# Reading a nanobody interface on an RNase H type-1 domain-containing protein

The target is an RNase H type-1 domain-containing protein from Abiotrophia, and the binder is a nanobody.

Target sequence: MLKVYTDAAFAYKNQSAGLAIRILAPNQLYEQVVFLQELADNHQAEFLAILHALDWLIELGLTQDFIWLHADSQVAIRAIEKSYIKDSRYAPILDHILNRLDHFPNLYVKWIAEKENQAADQLAKSSLNKAVSWKRTSLR

Starting binder sequence: QVQLVESGGGLVQAGGSLRLSCAASGFTSRIIGMYWYRQAPGKEREWVAAINGRTGKTEYADSVKGRFTISRDNAKNTVYLQMNSLKPEDTAVYYCYVIDRYAYWGQGTQVTVSA

Modelled complex:
């Protein structure tokens, strides 16, 4: 079973974002931060963190496991659970996510409180503040 | 490389019309969401309209509903904004926006509506 945590930090002043992805496998921790510029709003950043997580799971060949994906965005989690969002500002990013979900027979999403997502939050803020992207694998 | 090129801005009297275009090129994957945003002097950039290229669904900010129409030419990867019944408060730089894994903005086109 894999546990995935995503978060995003967004700076309104310059519309930059730091995305964070944490993939907890039995013996491995995979972490990625992605710095993005010129996003339209913070909700797009939360959707993109999930999209980047799915793409990375595909790249790693980790699609067939049971996966529990956690995010603290109710907007994103509800949209994925319903496979629908009314707001056309976010429906296209949801469409990108739904296309990736076809690769995942056993992926489930769960909303969690911000206090339960602190590790991903710190990575997202670090990426945003330092304007950096990176990937890291470590033993756990 | 990815490019978004806006055109069709200009000066128009209140009550007039303009049609903006945005040509998208250099994308390696299918473009699904295309958007118009605008920014008036001293204000933050605000969303104006969206179109989903897969479904054709459109949506508008309340301030432009019934006056503006977003559309897309799928063959040309070009999005349009038909702006009717223009008001001085519509004066802004209008930006084309596309998002997939990354965000892309055009350079903007000035729309000025005189009283």
């Amino acid at each position: 079973m894999l546990k995935v945590y995503t978060d995003a930090a967004f700076a309104y002043k310059n519309q930059s974002a730091g995305l964070a992805i944490r993939i907890l496998a039995p013996n491995q921790l995979y972490e990625q931060v992605v710095f993005l510029q010129e996003l339209a709003d913070n909700h797009q950043a939360e959707f993109l963190a999930i999209l980047h997580a799915l793409d990375w799971l595909i790249e790693l060949g980790l699609t067939q496991d049971f996966i529990w994906l956690h995010a603290d965005s109710q907007v994103a989690i509800r949209a994925i659970e319903k496979s629908y969002i009314k707001d056309s500002r976010y429906a296209p990013i949801l469409d990108h996510i739904l296309n990736r979900l076809d690769h995942f027979p056993n992926l489930y999403v769960k909303w969690i409180a911000e206090k339960e997502n602190q590790a991903a939050d710190q990575l997202a803020k670090s990426s945003l503040n330092k304007a950096v992207s990176w990937k890291r694998t470590s033993l756990r | 490389q990815v490019q978004l090129v806006e055109s069709g801005g200009g000066l128009v009297q209140a009550g007039g019309s303009l049609r903006l275009s945005c040509a998208a090129s250099g994308f390696t994957s299918r473009i699904i969401g295309m958007y118009w945003y605008r920014q008036a002097p001293g204000k933050e950039r605000e969303w104006v309209a969206a179109i989903n290229g897969r479904t054709g669904k459109t949506e508008y900010a309340d301030s432009v509903k019934g006056r503006f129409t977003i559309s897309r030419d799928n063959a040309k990867n070009t999005v349009y904004l038909q702006m009717n019944s223009l008001k001085p408060e519509d004066t802004a730089v209008y930006y084309c926006y596309v998002i997939d894994r990354y965000a892309y903005w055009g350079q903007g086109t000035q729309v000025t509506v005189s009283a």

Every structure and every effect on binding described here was computed, not measured. Residues are numbered sequentially along each chain shown, not by an antibody scheme.

## Position 97 and its partners in CDR1

The first design carries G33R/Y97F. In the starting binder, G33 in CDR1 makes only slight contact with the target's P92. Y97 in CDR3 does much more: its side chain hydrogen-bonds to the backbone of A40 and to Q44, and its ring packs against both. The pair of edits is predicted to destabilize the complex severely, and the starting binder remains the best design so far. The model settles on no reliable pose, so no new contacts can be read. Phenylalanine keeps the ring but lacks the hydroxyl, so lost hydrogen bonding is a likely contributor, though R33 may share the blame.

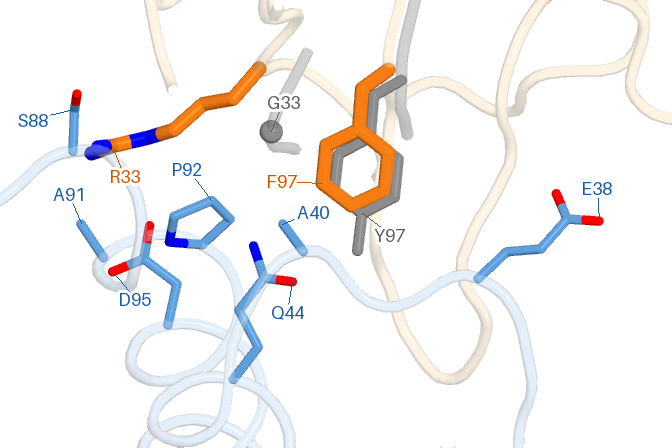
G33R and Y97F near target residues E38, A40, Q44 and P92, with the old side chains gray, the new ones orange and the target blue. In every panel, a dashed line is a polar contact in that particular model; a bond that most other predictions lack is treated as absent in the text.

The next design joins R30T/Y97I. R30, also in CDR1, just reaches the target's H96, while Y97 holds A40 and Q44 as before. This design is expected to hurt binding badly, and it is not carried forward. Again the predicted placement is too uncertain to interpret. Isoleucine offers neither a ring nor a polar group to A40 and Q44, which probably matters, but the two edits were not separated.

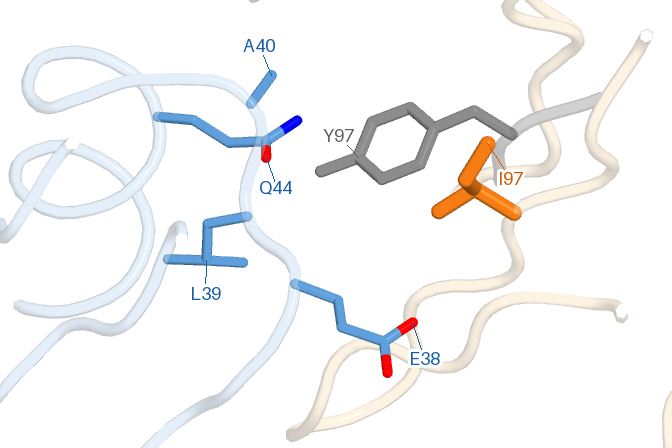
Y97I beside target residues E38, L39, A40 and Q44.

## The middle of CDR3

D100N/A103G changes two CDR3 residues. D100 packs against the target's H96, and A103 packs against L39. The edited binder is a far poorer predicted binder than the best design so far, which stays unchanged. With no dependable pose, the cause is open. One possibility is that D100's negative charge matters, since asparagine is close to it in size but neutral.

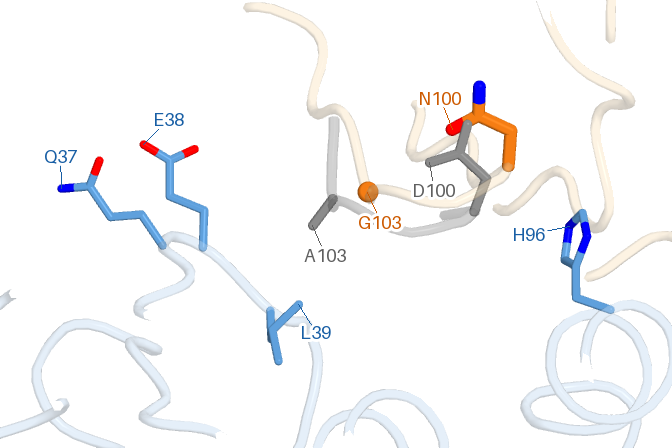
D100N and A103G laid onto the earlier design's pose, near target residues Q37, E38, L39 and H96.

Y97Q/D100K returns to two positions already met: Y97, bound to A40 and Q44, and D100, against H96. The combination is predicted to be strongly deleterious, so the best design so far does not change. No trustworthy interface emerges. Glutamine is polar but has no aromatic ring, and lysine reverses the charge at 100; either could contribute.

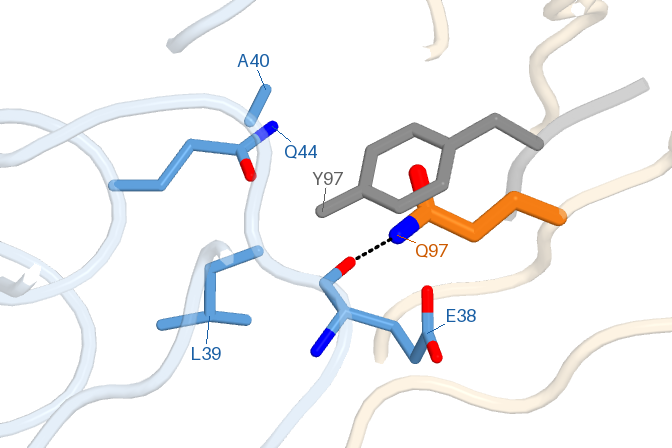
Y97Q beside target residues E38, L39, A40 and Q44.

I99R/D100Y alters neighbors. I99 packs against Q44, L48 and I93 of the target, a largely greasy patch, and D100 again sits against H96. This too is expected to hurt a great deal, and the edits are dropped. The model cannot place the binder with confidence. A charged arginine is a poor match for L48 and I93, a plausible reason for at least part of the loss.

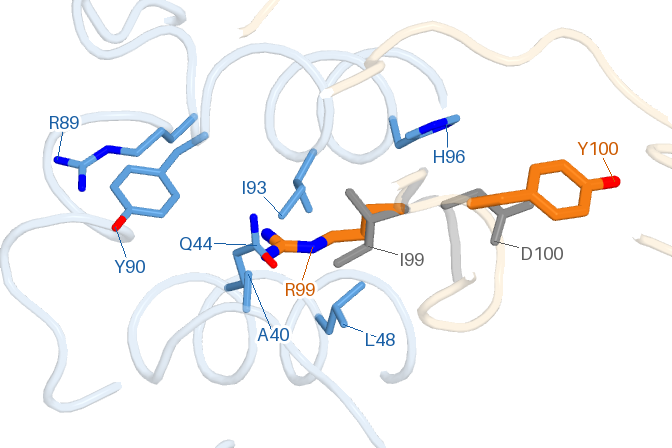
I99R and D100Y laid onto the earlier design's pose, near target residues Q44, L48, I93 and H96.

## The edge around S88 and R89

Y35L/E59R pairs a CDR1 edit with a CDR2 edit. The side chain of Y35 hydrogen-bonds to the backbone of the target's R89 and packs against that residue. E59 hydrogen-bonds to S88, both side chain and backbone, although it also lies near the like-charged D87. The design is predicted to destabilize the complex by a wide margin, and the best design so far stands. Its pose is not reliable. Charge alone would suggest that arginine suits D87 better, so that simple argument does not account for the result. Leucine's lack of a polar group for R89's backbone is one possible factor.

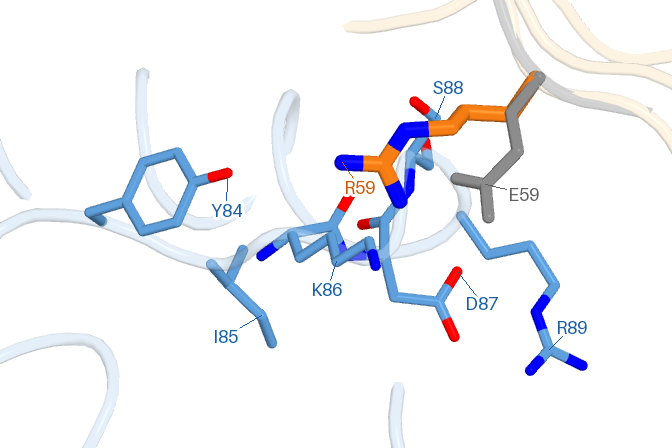
E59R laid onto the earlier design's pose, near target residues D87, S88 and R89.

## The end of CDR3 and the strand at L36 and Q37

Y102N/A103G edits adjacent CDR3 residues. Y102 packs against the target's L36 and H52, and A103 against L39. Together the edits are predicted to stabilize the complex greatly. They are carried forward, making this the best design so far. N102 now hydrogen-bonds through its side chain to the backbone of Q37, while G103 forms a backbone-to-backbone hydrogen bond with the same residue. The binder also shifts: I32 gains packing on I93 and a backbone hydrogen bond to H96, while Y35 gives up its contacts with R89. A likely reason is that small or polar residues suit the exposed backbone at Q37, but the gain belongs to the pair and the shift together.

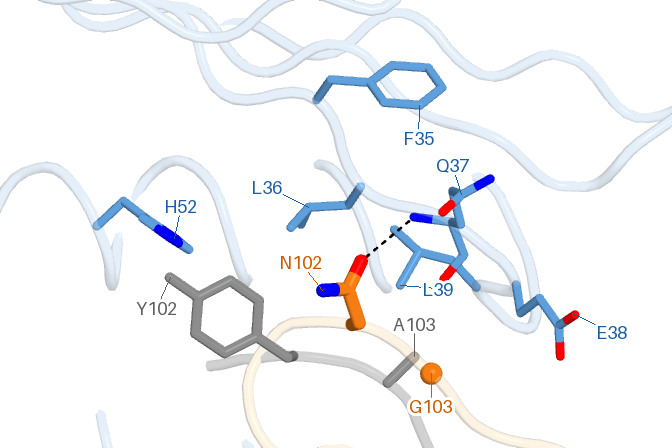
Y102N and A103G near target residues L36, Q37, L39 and H52.

R54L/G103P starts from that new binder. R54 in CDR2 forms a salt bridge with the target's D95 and packs against H96 and N99; G103 holds the backbone of Q37. The change is predicted to be highly deleterious, and the best design so far is kept. L54 has only slight contact with D95. P103 gains packing on L36, E38 and L39 but loses the hydrogen bond to Q37, and the pose moves. Uncharged leucine cannot replace the salt bridge, which probably explains some of the loss.

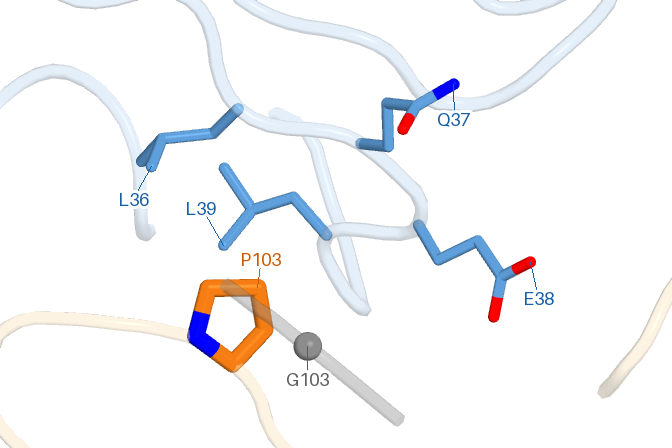
G103P near target residues L36, Q37, E38 and L39.

I99L/R101Y works deeper in CDR3. I99 now packs against Q44 and L48, and R101 packs against H52 and forms a salt bridge with D55. This design is a better predicted binder, by a clear margin, and becomes the best design so far. L99 adds I93 to its contacts. Y101 packs against L36, L48, L51 and H52, and its side chain hydrogen-bonds to D55 and to the backbone of H52. Tyrosine can join greasy and polar neighbors at once, which may outweigh the lost salt bridge; the share due to I99L is unknown.

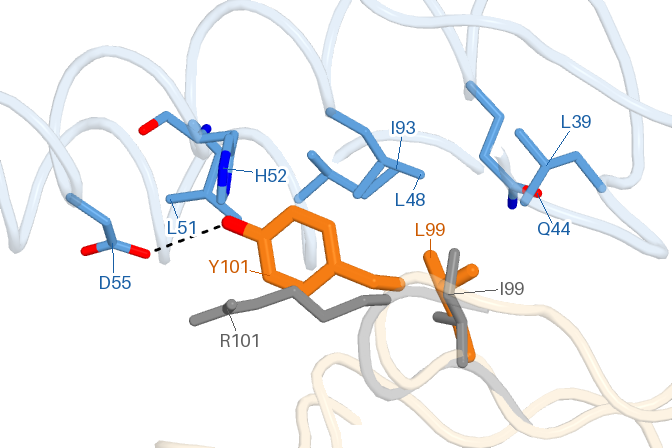
I99L and R101Y near target residues Q44, L48, L51, H52, D55 and I93.

R54G/G103D revisits two positions. R54 still pairs with D95 and packs against H96 and N99, and G103 still shares a backbone hydrogen bond with Q37. The edits are expected to weaken binding drastically, so they are not kept. No credible pose results. Glycine, like leucine before it, cannot form a salt bridge with D95, a probable part of the cause, with D103's contribution unresolved.

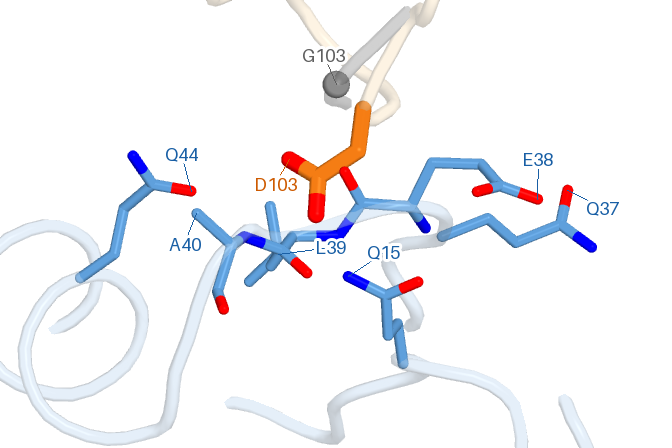
G103D laid onto the earlier design's pose, near target residues Q37, E38 and L39.

## CDR1 against P92, I93 and H96

I32V/Y35D edits CDR1 twice. I32 packs against the target's I93 and H96 and makes a backbone hydrogen bond to H96; Y35 now packs against P92. The result is a much poorer predicted binder, and the best design so far is unchanged. V32 packs only on P92, and D35 scarcely meets R89. The pose shifts, and new hydrogen bonds from D100 to H96 and from Y101 to H52 do not compensate. Valine's smaller side chain may fill this site less well, though Y35D could matter as much.

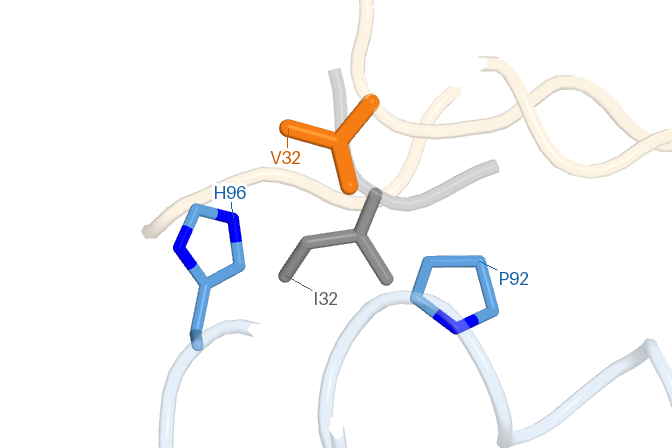
I32V near target residues P92 and H96, with the old binder laid onto the new pose.

Y101G/N102Y goes back to CDR3. Y101 packs against L36, L48, L51 and H52 and hydrogen-bonds to D55 and H52's backbone; N102 hydrogen-bonds to the backbone of Q37. The design is predicted to destabilize the complex, plainly but less drastically than many others, and is set aside. G101 keeps only slight contact with L36, L48 and H52. Y102 packs against L36 but loses the bond to Q37, and Y97 loses its bond to A40's backbone. Glycine has no side chain to replace tyrosine's contacts, a likely source of the loss.

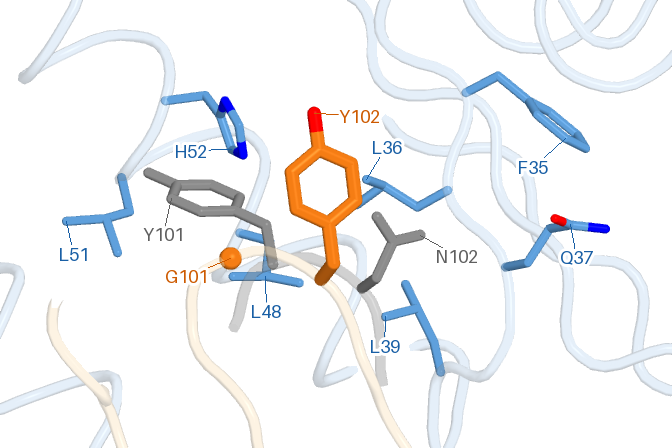
Y101G and N102Y near target residues L36, Q37, L48, L51 and H52.

I32Y/Y97L touches both ends of the interface: I32 at I93 and H96, and Y97 at Q44, A40 and the backbone of E38. It is expected to hurt severely, leaving the best design so far in place. The predicted arrangement is not dependable. Leucine cannot make Y97's side-chain hydrogen bonds, a reasonable partial explanation, while the effect of the larger Y32 stays unclear.

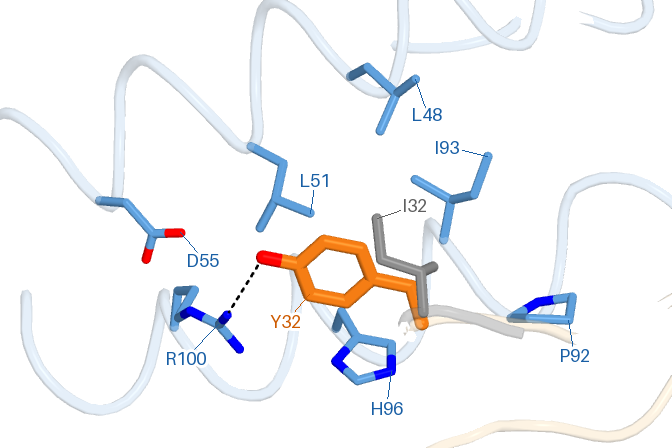
I32Y near target residues P92, I93, H96 and R100.

I32T/N102S replaces I32, on I93 and H96, and N102, bonded to Q37's backbone. The pair is predicted to be strongly deleterious and is not adopted. T32 keeps its packing and backbone hydrogen bond at H96 but loses I93. S102 has only faint contact with L36, Q37 and L39, and Y101 no longer packs against L36 or L48. Threonine is more polar than isoleucine, so it may suit I93 less, but S102's lost hydrogen bond is an equally good candidate.

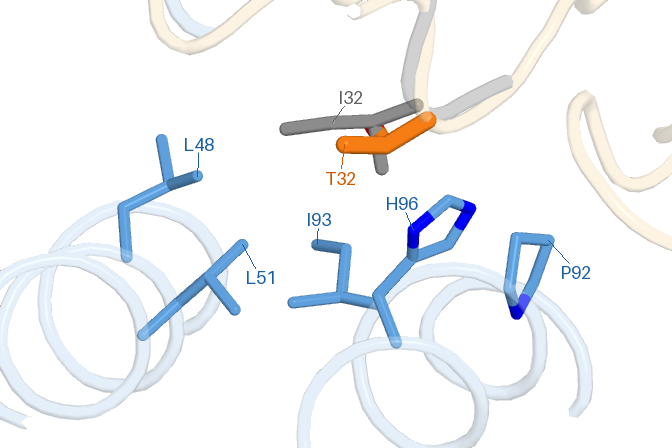
I32T near target residues P92, I93 and H96.

## Where CDR3 meets Q37 to L39

G103A/Y104S changes G103, which shares a backbone hydrogen bond with Q37, and Y104, which only grazes E38. The edits are predicted to be neutral overall, and the best design so far is retained. A103 packs against L39 but loses the bond to Q37, while S104 has no lasting target contact. Elsewhere, Y101 gains a hydrogen bond to R100, and Y35 loses its packing on P92. These gains and losses may roughly cancel.

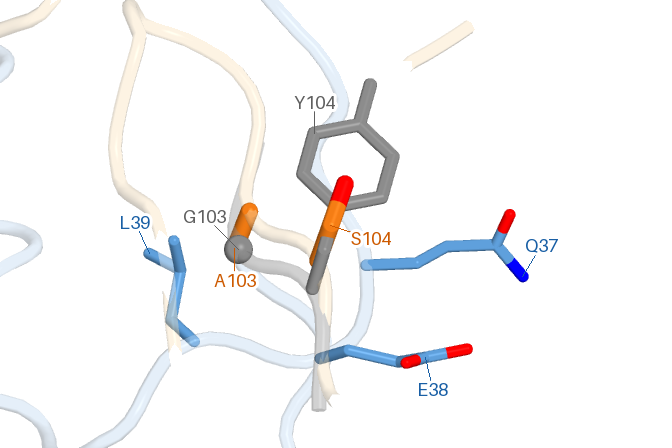
G103A and Y104S near target residues Q37, E38 and L39.

The overall best is therefore the design that combines Y102N/A103G with I99L/R101Y, predicted to bind far better than the starting binder.

Final binder sequence: QVQLVESGGGLVQAGGSLRLSCAASGFTSRIIGMYWYRQAPGKEREWVAAINGRTGKTEYADSVKGRFTISRDNAKNTVYLQMNSLKPEDTAVYYCYVLDYNGYWGQGTQVTVSA

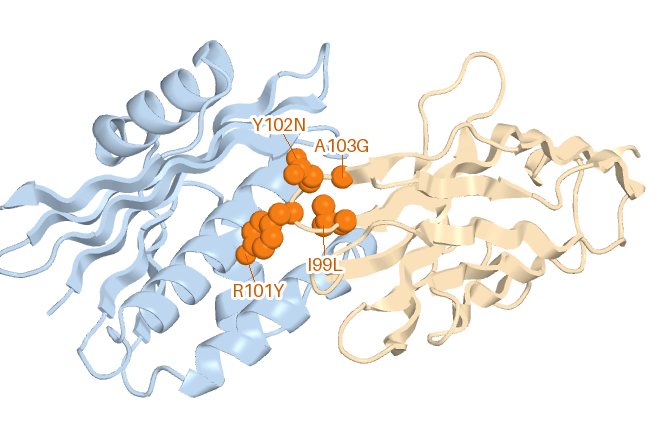
The whole final complex, with the target pale blue, the binder pale orange and the side chains that differ from the start shown as orange spheres.

## What this target wants from a binder

The predictions favor a CDR3 that matches a mixed surface. At 97, keep tyrosine for A40 and Q44: phenylalanine, isoleucine, glutamine and leucine all accompany large predicted losses, though always with a second edit. At 99, facing Q44, L48 and I93, favor an aliphatic side chain and avoid charge. At 101, tyrosine suits the greasy and polar mix of L36, L48, L51, H52 and D55; glycine gives up most of that contact.

Near Q37, asparagine at 102 beside a small residue at 103 looks best. Glycine and alanine both appear tolerable at 103, whereas proline and aspartate occur only in designs that fare badly. Keep D100 as well, since every replacement tried coincides with a large loss, none of them isolated.

Around the helix residues P92 to H96, the predictions favor arginine at 54 to pair with D95, and isoleucine at 32. Tyrosine at 35 and glutamate at 59 are safer kept than changed, though the evidence is thinner. N52 and W105 also make contacts in the final model, but neither was varied, so their importance remains untested.